How does a binder grip a patch where greasy side chains sit among charged ones? On this arsenate reductase, from a BD1-7 clade bacterium, the site mixes Phe47, Pro48, Leu114 and Pro116 with Glu52, Lys111 and Asp115, across helices and loops. No binding was measured here: all structures and outcomes are computed.

The target: MNILFICTHNRCRSIVAEAVGNHVRQLHERNDIHFASAGSEPEGQVFPGAIEHLGSHGINTDGLRSKSWDELEDFKADIVIPVCDKAAGEACPLFLAPALRIQWPLSDPSKIALDPASTQEQANAAFATLISTLTQRIETMIQIIDSTPDLQQLGERLQAVAD

The starting nanobody: QVQLAESGGGLVQAGGSLRLSCAASGRTDSLYNMGWFRQAPGKERDFVAGIRLSEGKLYYADSVKGRFTITRDNYKNTLYLQMDSLKPEDTAVYYCKGVYYDERLNKLIEVWGQGTLVTVSS

A model of the two together, with the target as the first chain:
């Protein structure tokens, strides 16, 4: 089962989702589940705050990079998850057309970290909330995958995780 | 790896104008934002105005909107705060703040200048 998180720039939210996803599936010894991330207009650089906060939460950051979804054909995504409204509205490459699509909207903690009015405490809390939200959603996703053999029912149940 | 130095504080009459400067030095290409905060005696440090450097987006506290203007000199890596129509309640120590990436620590770091005193007399 291959899950692809997308956001337009692939620099913060989708990067954190990939890292948390692989961390959680490794804790459950799920070598049959893989997470990746990409963007339609990648910035080319991961937001350093994402790397910092993943590291401080004990999550491996090796190999995380900002990349185009055009590079992911060989990943063979079974599920595609846009994590922002802009990405949810984008036309994706034809090779992603067979994939099950669900939307998991996430707040952007980099917006808070980059706001000159924000405190370090506010930025820390925003990243902690993102990581906690993703951890809970991915724990639930793994259970839903195991109990839901029907793909349409799988899509409906996975979409409900974000509700 | 980034240092900030404020200048331009002083005594000014109510209704007057003053321009503060915040010069950034060191690895200034790693800066994400810069801004001004102020602290009056016995009060908390409050946000005044700032800039998100990637897109140049400007932010102003409601109390200074329309009176204060941020500008930036990219050559000198200097942020300016033009303060017009000054009031006695604008009296405070003004601090420059920046957020930058320190690659040695692999962390975003908050850096502050030393502060510059602005006194507005009635």
């Amino acid at each position: 089962m291959n899950i692809l998180f997308i956001c337009t720039h692939n620099r913060c939210r989708s990067i954190v989702a990939e890292a948390v996803g692989n961390h959680v599936r490794q804790l459950h010894e799920r070598n049959d589940i893989h997470f990746a991330s990409a963007g339609s207009e990648p910035e080319g650089q991961v937001f350093p705050g994402a790397i910092e906060h993943l590291g401080s939460h004990g999550i491996n950051t090796d190999g995380l990079r900002s990349k185009s979804w055009d590079e992911l054909e060989d990943f063979k995504a079974d599920i595609v998850i846009p994590v922002c409204d802009k990405a949810a509205g984008e036309a994706c490459p034809l090779f992603l057309a067979p994939a099950l699509r669900i939307q998991w909207p996430l707040s952007d903690p980099s917006k808070i970290a980059l706001d000159p009015a924000s405190t370090q405490e506010q930025a820390n809390a925003a990243f902690a909330t993102l990581i906690s939200t993703l951890t809970q959603r991915i724990e639930t996703m793994i259970q839903i995958i195991d109990s839901t053999p029907d793909l349409q029912q799988l899509g409906e149940r996975l979409q409900a995780v974000a509700d | 790896q980034v240092q900030l130095a404020e200048s331009g504080g002083g005594l000014v009459q109510a209704g007057g104008s003053l321009r503060l400067s915040c010069a950034a030095s060191g690895r200034t290409d790693s800066l994400y934002n810069m801004g001004w905060f102020r602290q009056a005696p016995g009060k908390e440090r409050d946000f005044v105005a700032g800039i998100r450097l990637s897109e140049g987006k400007l932010y102003y506290a409601d109390s200074v909107k329309g009176r204060f203007t941020i500008t930036r000199d990219n050559y000198k890596n200097t942020l300016y705060l033009q303060m017009d129509s000054l009031k006695p309640e604008d009296t405070a120590v003004y601090y420059c703040k920046g957020v930058y990436y320190d690659e040695r620590l692999n962390k975003l770091i908050e850096v502050w200048g030393q502060g510059t005193l602005v006194t507005v007399s009635s």

Numbering runs sequentially along each chain, without an antibody scheme. Each mutant is built on and compared with the reference, the best design so far. Replacements are always in the binder.

What does G50W/L108N do to the starting design?

Prediction: binding is far weaker, and no reliable pose emerges. The binder's Gly50 grazes target Pro116, while its Leu108 rests on target Phe47 and Gly49. Tryptophan may crowd the first spot and asparagine may be too polar for the second, but their effects cannot be separated.

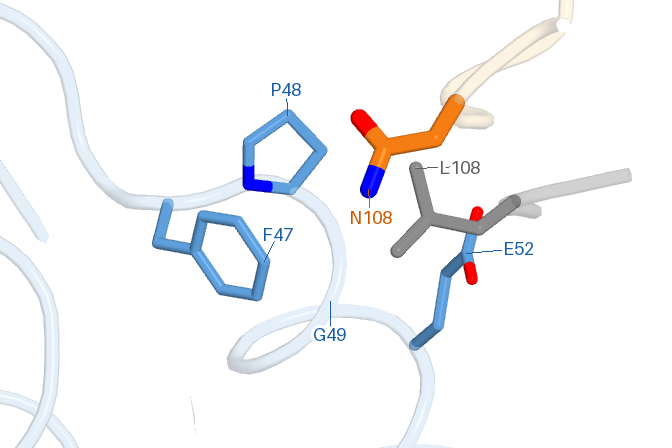
L108N near target Phe47, Pro48, Gly49 and Glu52, with the old side chain gray, the new one orange and target residues blue. Throughout, dashed lines are the polar contacts of just the one model drawn; the text goes by what most predictions agree on, which may be fewer bonds.

What happens with R52L, in CDR2?

Prediction: binding is stronger, and this mutant becomes the reference. Arginine and leucine both lie against target Leu114, so the contacts alone show no gain. Plausibly, an uncharged side chain is more comfortable beside that leucine and the nearby positive Lys111.

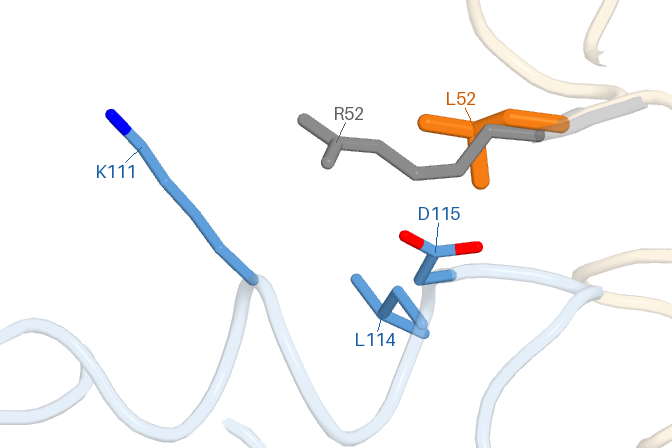
R52L with target Lys111, Leu114 and Asp115.

How does L108V/I109V fare in CDR3?

Prediction: it scores above the reference, and both valines carry forward. Position 108 trades target Phe47 for Pro48 while keeping its backbone hydrogen bond to Glu52. Position 109, which had no consistent partner, now brushes target Gln120. Either replacement could be responsible.

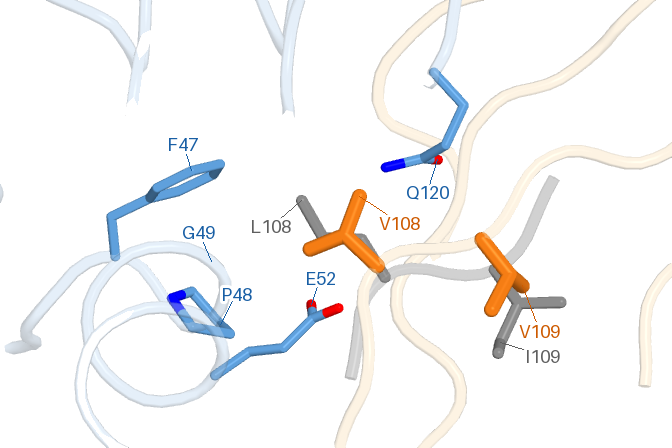
L108V/I109V with target Phe47, Pro48, Gly49, Glu52 and Gln120.

What about N33W, in CDR1?

Prediction: binding is much weaker, with no dependable pose. The binder's Asn33 hydrogen-bonds to the backbone of target Leu114 and sits against Pro116. A bulky indole probably cannot fit there or reproduce the small amide's bond.

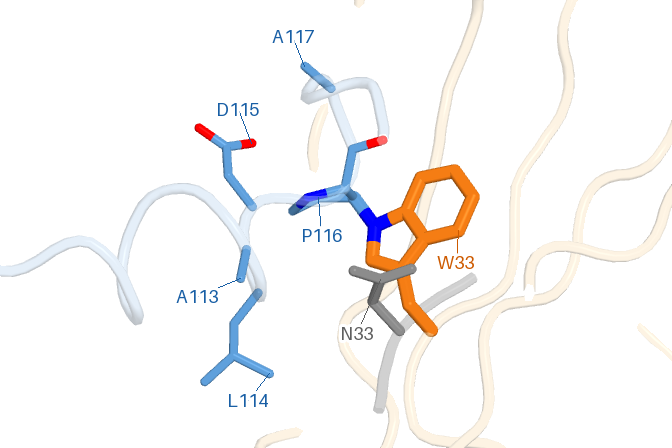
N33W beside the target stretch from Ala113 to Ala117.

Where does Y32I/N106Q land?

Prediction: far below the reference. In CDR1, Tyr32 covers target Phe47 and Leu114, whereas isoleucine only skims Leu114. In CDR3, position 106 grazes target Glu52 with either amide. The lost packing is the likelier cause, though this pair cannot establish that.

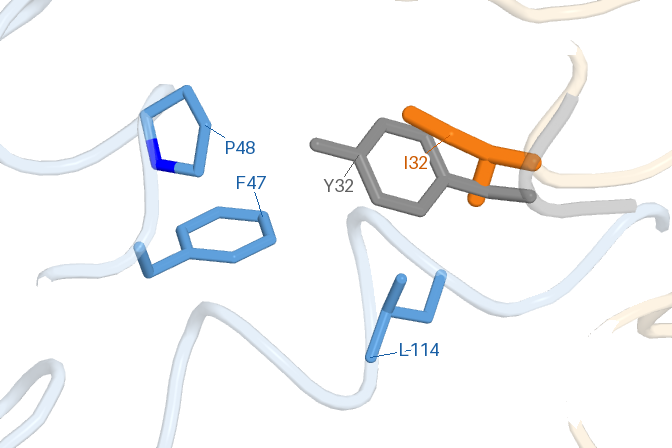
Y32I with target Phe47, Pro48 and Leu114.

What follows from Y101I/E110T, both in CDR3?

Prediction: binding is far weaker. Ile101 still meets target Pro48, and Thr110 keeps a faint touch on Gln120 but loses Thr119. The binder's Asn106 gains target Ile51 and its Val108 gains Phe47, but its Tyr32 loses Phe47. This reshuffling does not single out either replacement.

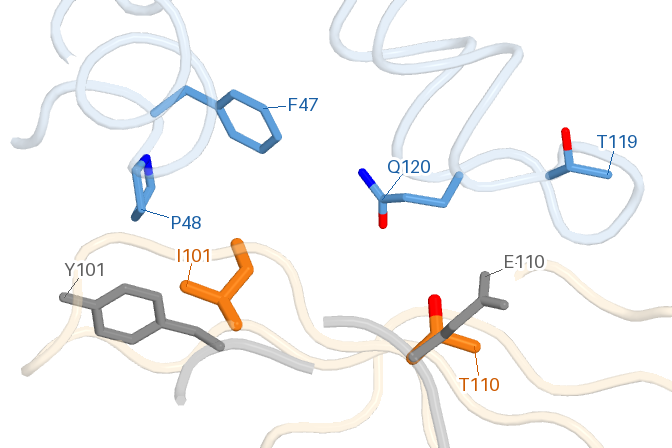
Y101I/E110T with target Phe47, Pro48, Thr119 and Gln120.

What does N106Q do alone?

Prediction: it scores level with the reference, which stays. Both amides make only glancing contact with target Glu52, so an extra methylene seems to matter little at this edge.

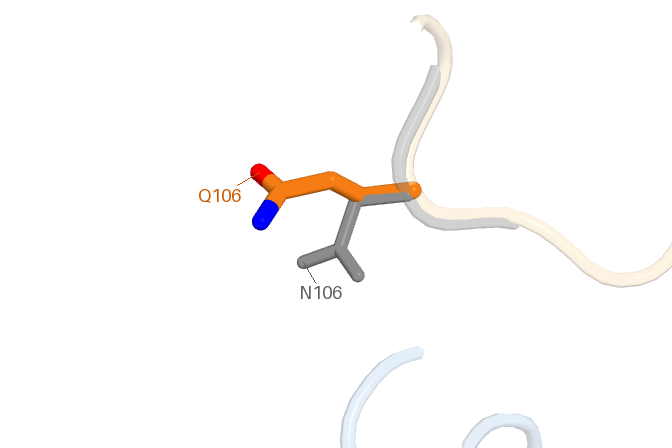
N106Q, with no target residue near enough to draw.

And Y32I alone?

Prediction: binding is weaker. Isoleucine again loses target Phe47 and scarcely reaches Leu114, suggesting that in this setting it cannot span the gap as tyrosine does. The drop is smaller than for Y32I/N106Q, a difference the contacts leave unexplained.

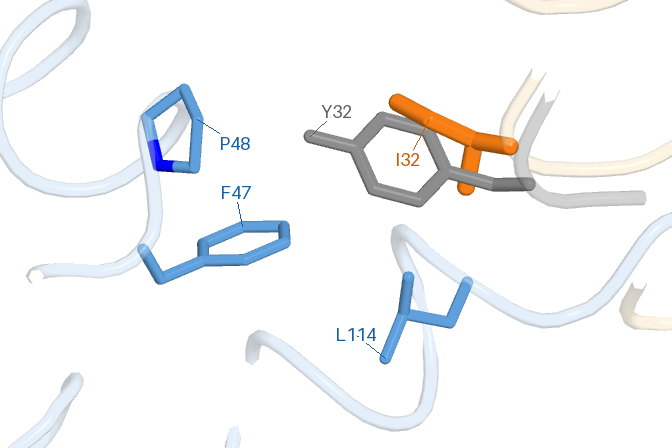
Y32I among target Phe47, Pro48 and Leu114.

What is the effect of V108G?

Prediction: the mutant falls far below the reference and has no trustworthy pose. Val108 leans on target Pro48 and bonds to Glu52 through its backbone. Glycine removes the nonpolar side chain and may also loosen the loop that presents that bond.

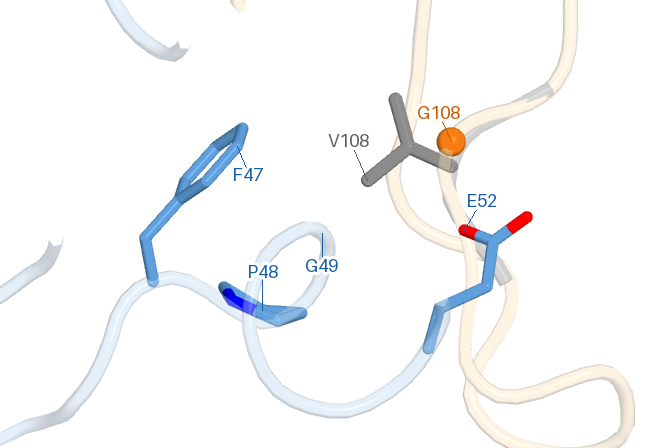
V108G laid onto the reference pose, with target Phe47, Pro48, Gly49 and Glu52.

How does Y101D compare?

Prediction: binding is much weaker. Aspartate still touches target Pro48, so contact alone is not enough. Aromatic rings stack well on proline, and a short carboxylate that prefers water is probably a poor substitute.

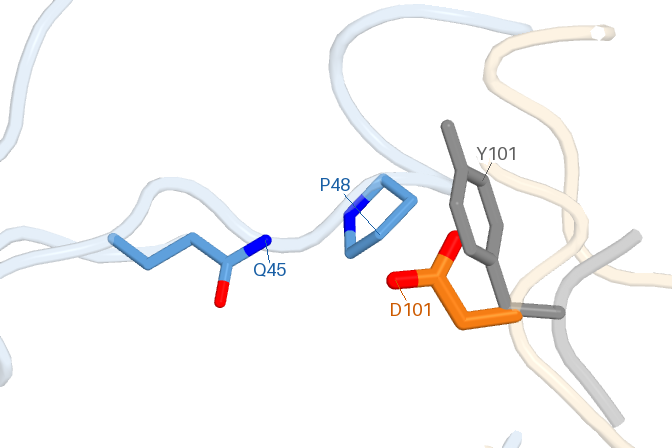
Y101D with target Gln45 and Pro48.

What comes of Y32M/Y59R?

Prediction: it scores below the reference. Met32 keeps target Leu114 but exchanges Phe47 for Pro48. In CDR2, Arg59 keeps tyrosine's contact with target Pro116 and adds a salt bridge to Asp115, while the binder's Phe37 loses target Ala117. The new charge pair apparently does not offset the other changes.

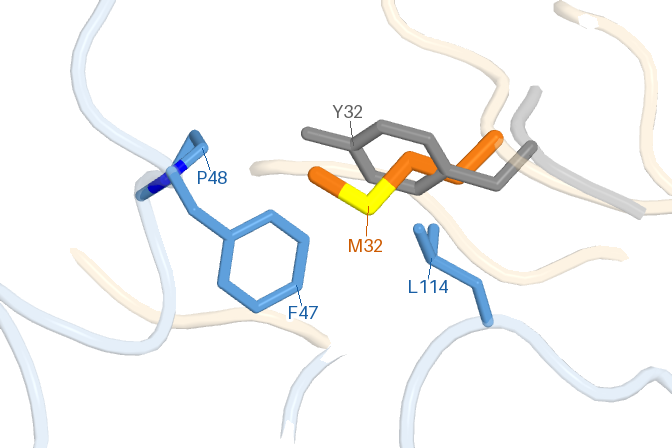
Y32M with target Phe47, Pro48 and Leu114.

How about M34D/Y101V?

Prediction: binding is far weaker. Position 34, in CDR1, grazes target Pro116 before and after, and Val101 still meets Pro48. The binder's Asn106 gains target Ile51 as its Phe37 loses Ala117. Losing the ring at 101 is a recurring suspect, but aspartate at the usually buried position 34 could also disturb the fold.

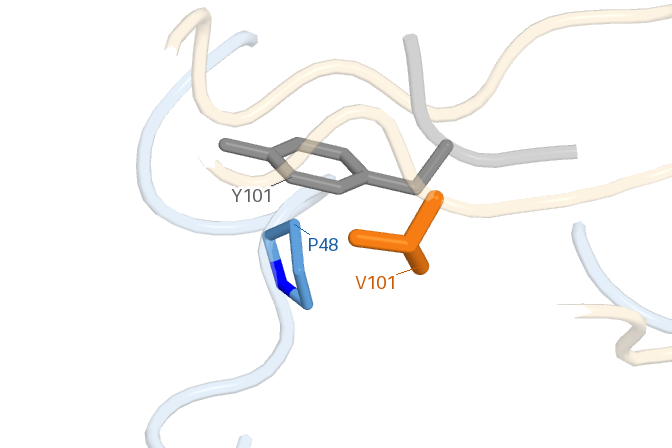
Y101V with target Pro48.

What does Y32W bring?

Prediction: binding is essentially unchanged, and the reference stays. Tryptophan holds target Phe47 and Leu114 and adds Pro48. Target Gln120 also gains a backbone hydrogen bond with binder Val108 and packing from binder Glu110. Tyrosine may already supply the coverage that matters.

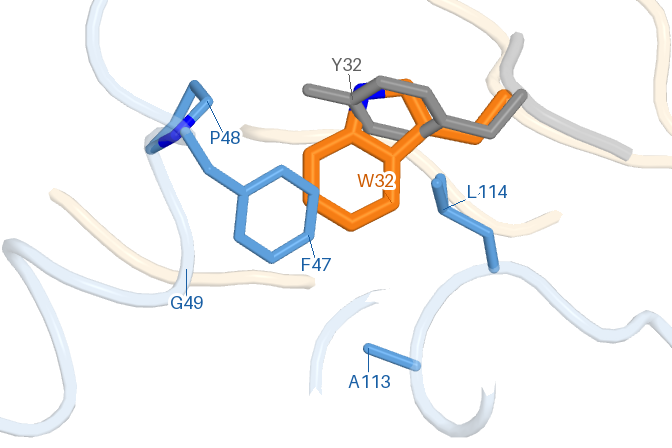
Y32W with target Phe47, Pro48, Gly49, Ala113 and Leu114.

What happens when CDR2 takes L52F/Y59K?

Prediction: it roughly ties the reference and is not kept. Leu52 only brushes target Leu114 and Pro116 in the current reference, whereas phenylalanine presses on both and on Asp115. Lys59 leaves target Pro116 for Ala117 and a salt bridge with Asp115. Meanwhile, target Phe47 passes from binder Tyr32 to Val108, so gains and losses may cancel.

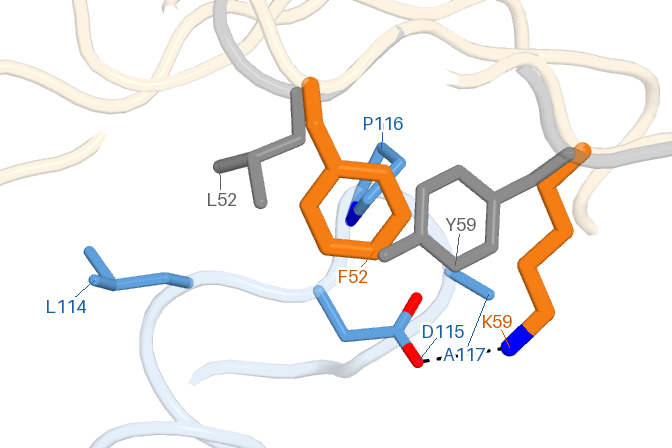
L52F/Y59K with target Leu114, Asp115, Pro116 and Ala117.

How does Y32G turn out?

Prediction: binding is much weaker, and the pose is uncertain. Glycine offers no side chain to bridge target Phe47 and Leu114, presumably leaving a hole where tyrosine sat.

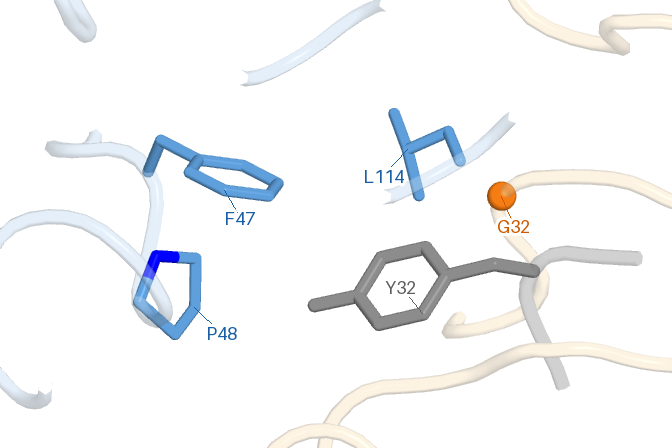
Y32G with target Phe47, Pro48 and Leu114.

And Y32T?

Prediction: it scores far below the reference, again without a reliable pose. Threonine is branched like isoleucine but smaller and more polar, so it probably gives target Phe47 and Leu114 too little nonpolar surface.

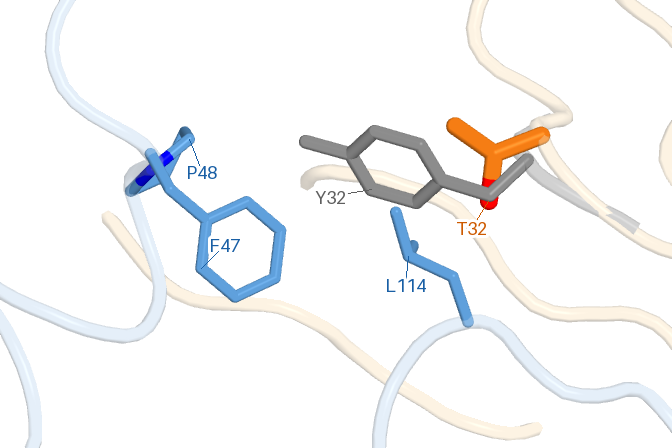
Y32T laid onto the reference pose, with target Phe47, Pro48 and Leu114.

What does Y32I/L52S do?

Prediction: binding is stronger, and the pair forms the new reference. Ile32 now reaches both target Phe47 and Leu114, and Ser52 sits against Leu114. The binder's Asn33 adds a hydrogen bond to the backbone of target Ala113, its Glu55 meets Leu114 and its Val108 packs against target Glu52, though its Phe37 loses Ala117.

Since Y32I alone scores lower, serine makes the difference in this background, perhaps by letting the loops settle closer. L52S is not tested with Tyr32, so isoleucine's own benefit is unknown.

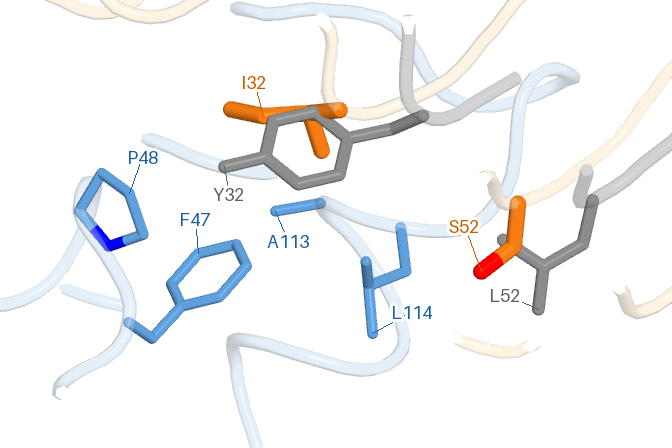
Y32I/L52S with target Phe47, Pro48, Ala113 and Leu114.

What is the result of V108L?

Prediction: it scores above the reference and is kept. Leucine retains the backbone hydrogen bonds to target Glu52 and Gln120, and packs against Phe47 and Gly49 instead of Glu52. Its longer reach seems to suit this setting, even though binder Lys97 loses its bond to the backbone of target Pro116. The earlier gain from L108V/I109V may therefore have come from Val109, or depended on the surrounding residues.

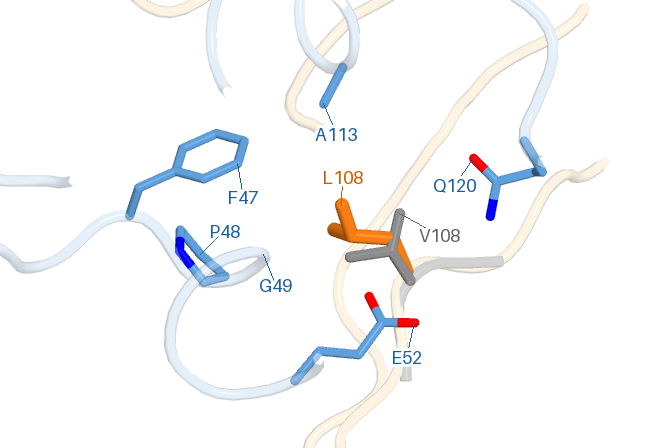
V108L with target Phe47, Pro48, Gly49, Glu52, Ala113 and Gln120.

This mutant is the best overall. It differs from the start by Y32I/R52S/I109V, scores far above it and has a confidently modelled interface.

The final nanobody: QVQLAESGGGLVQAGGSLRLSCAASGRTDSLINMGWFRQAPGKERDFVAGISLSEGKLYYADSVKGRFTITRDNYKNTLYLQMDSLKPEDTAVYYCKGVYYDERLNKLVEVWGQGTLVTVSS

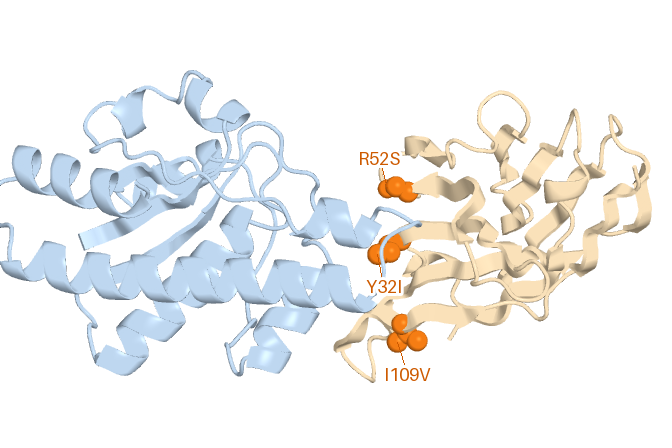
The final complex, with the target pale blue, the binder pale orange and side chains that differ from the start as orange spheres.

So what does this target want? The predictions favor nonpolar cover for its Phe47, Pro48 and Leu114. On the binder, that means a substantial hydrophobic side chain at 32 (tyrosine or tryptophan, or isoleucine when paired with Ser52), tyrosine at 101 against target Pro48, and an aliphatic residue at 108, with leucine preferred in the final setting. Position 52 does best uncharged, and small when alongside Ile32.

Polar contacts complete the modelled grip. The binder's Asn33 bonds to the target backbone at Ala113 and Leu114, its Lys97 to the backbone of Ser118, and the backbone of its Leu108 to target Glu52 and Gln120. Binder Glu55 forms a salt bridge with target Lys111, while the binder's Tyr59 and framework Phe47 lie against target Pro116.

The predictions argue against glycine at 32 or 108, threonine at 32, tryptophan at 33 and giving up the ring at 101. Neither mutant that adds a salt bridge to target Asp115 comes out ahead, so extra contacts appear less useful than side chains that fit together.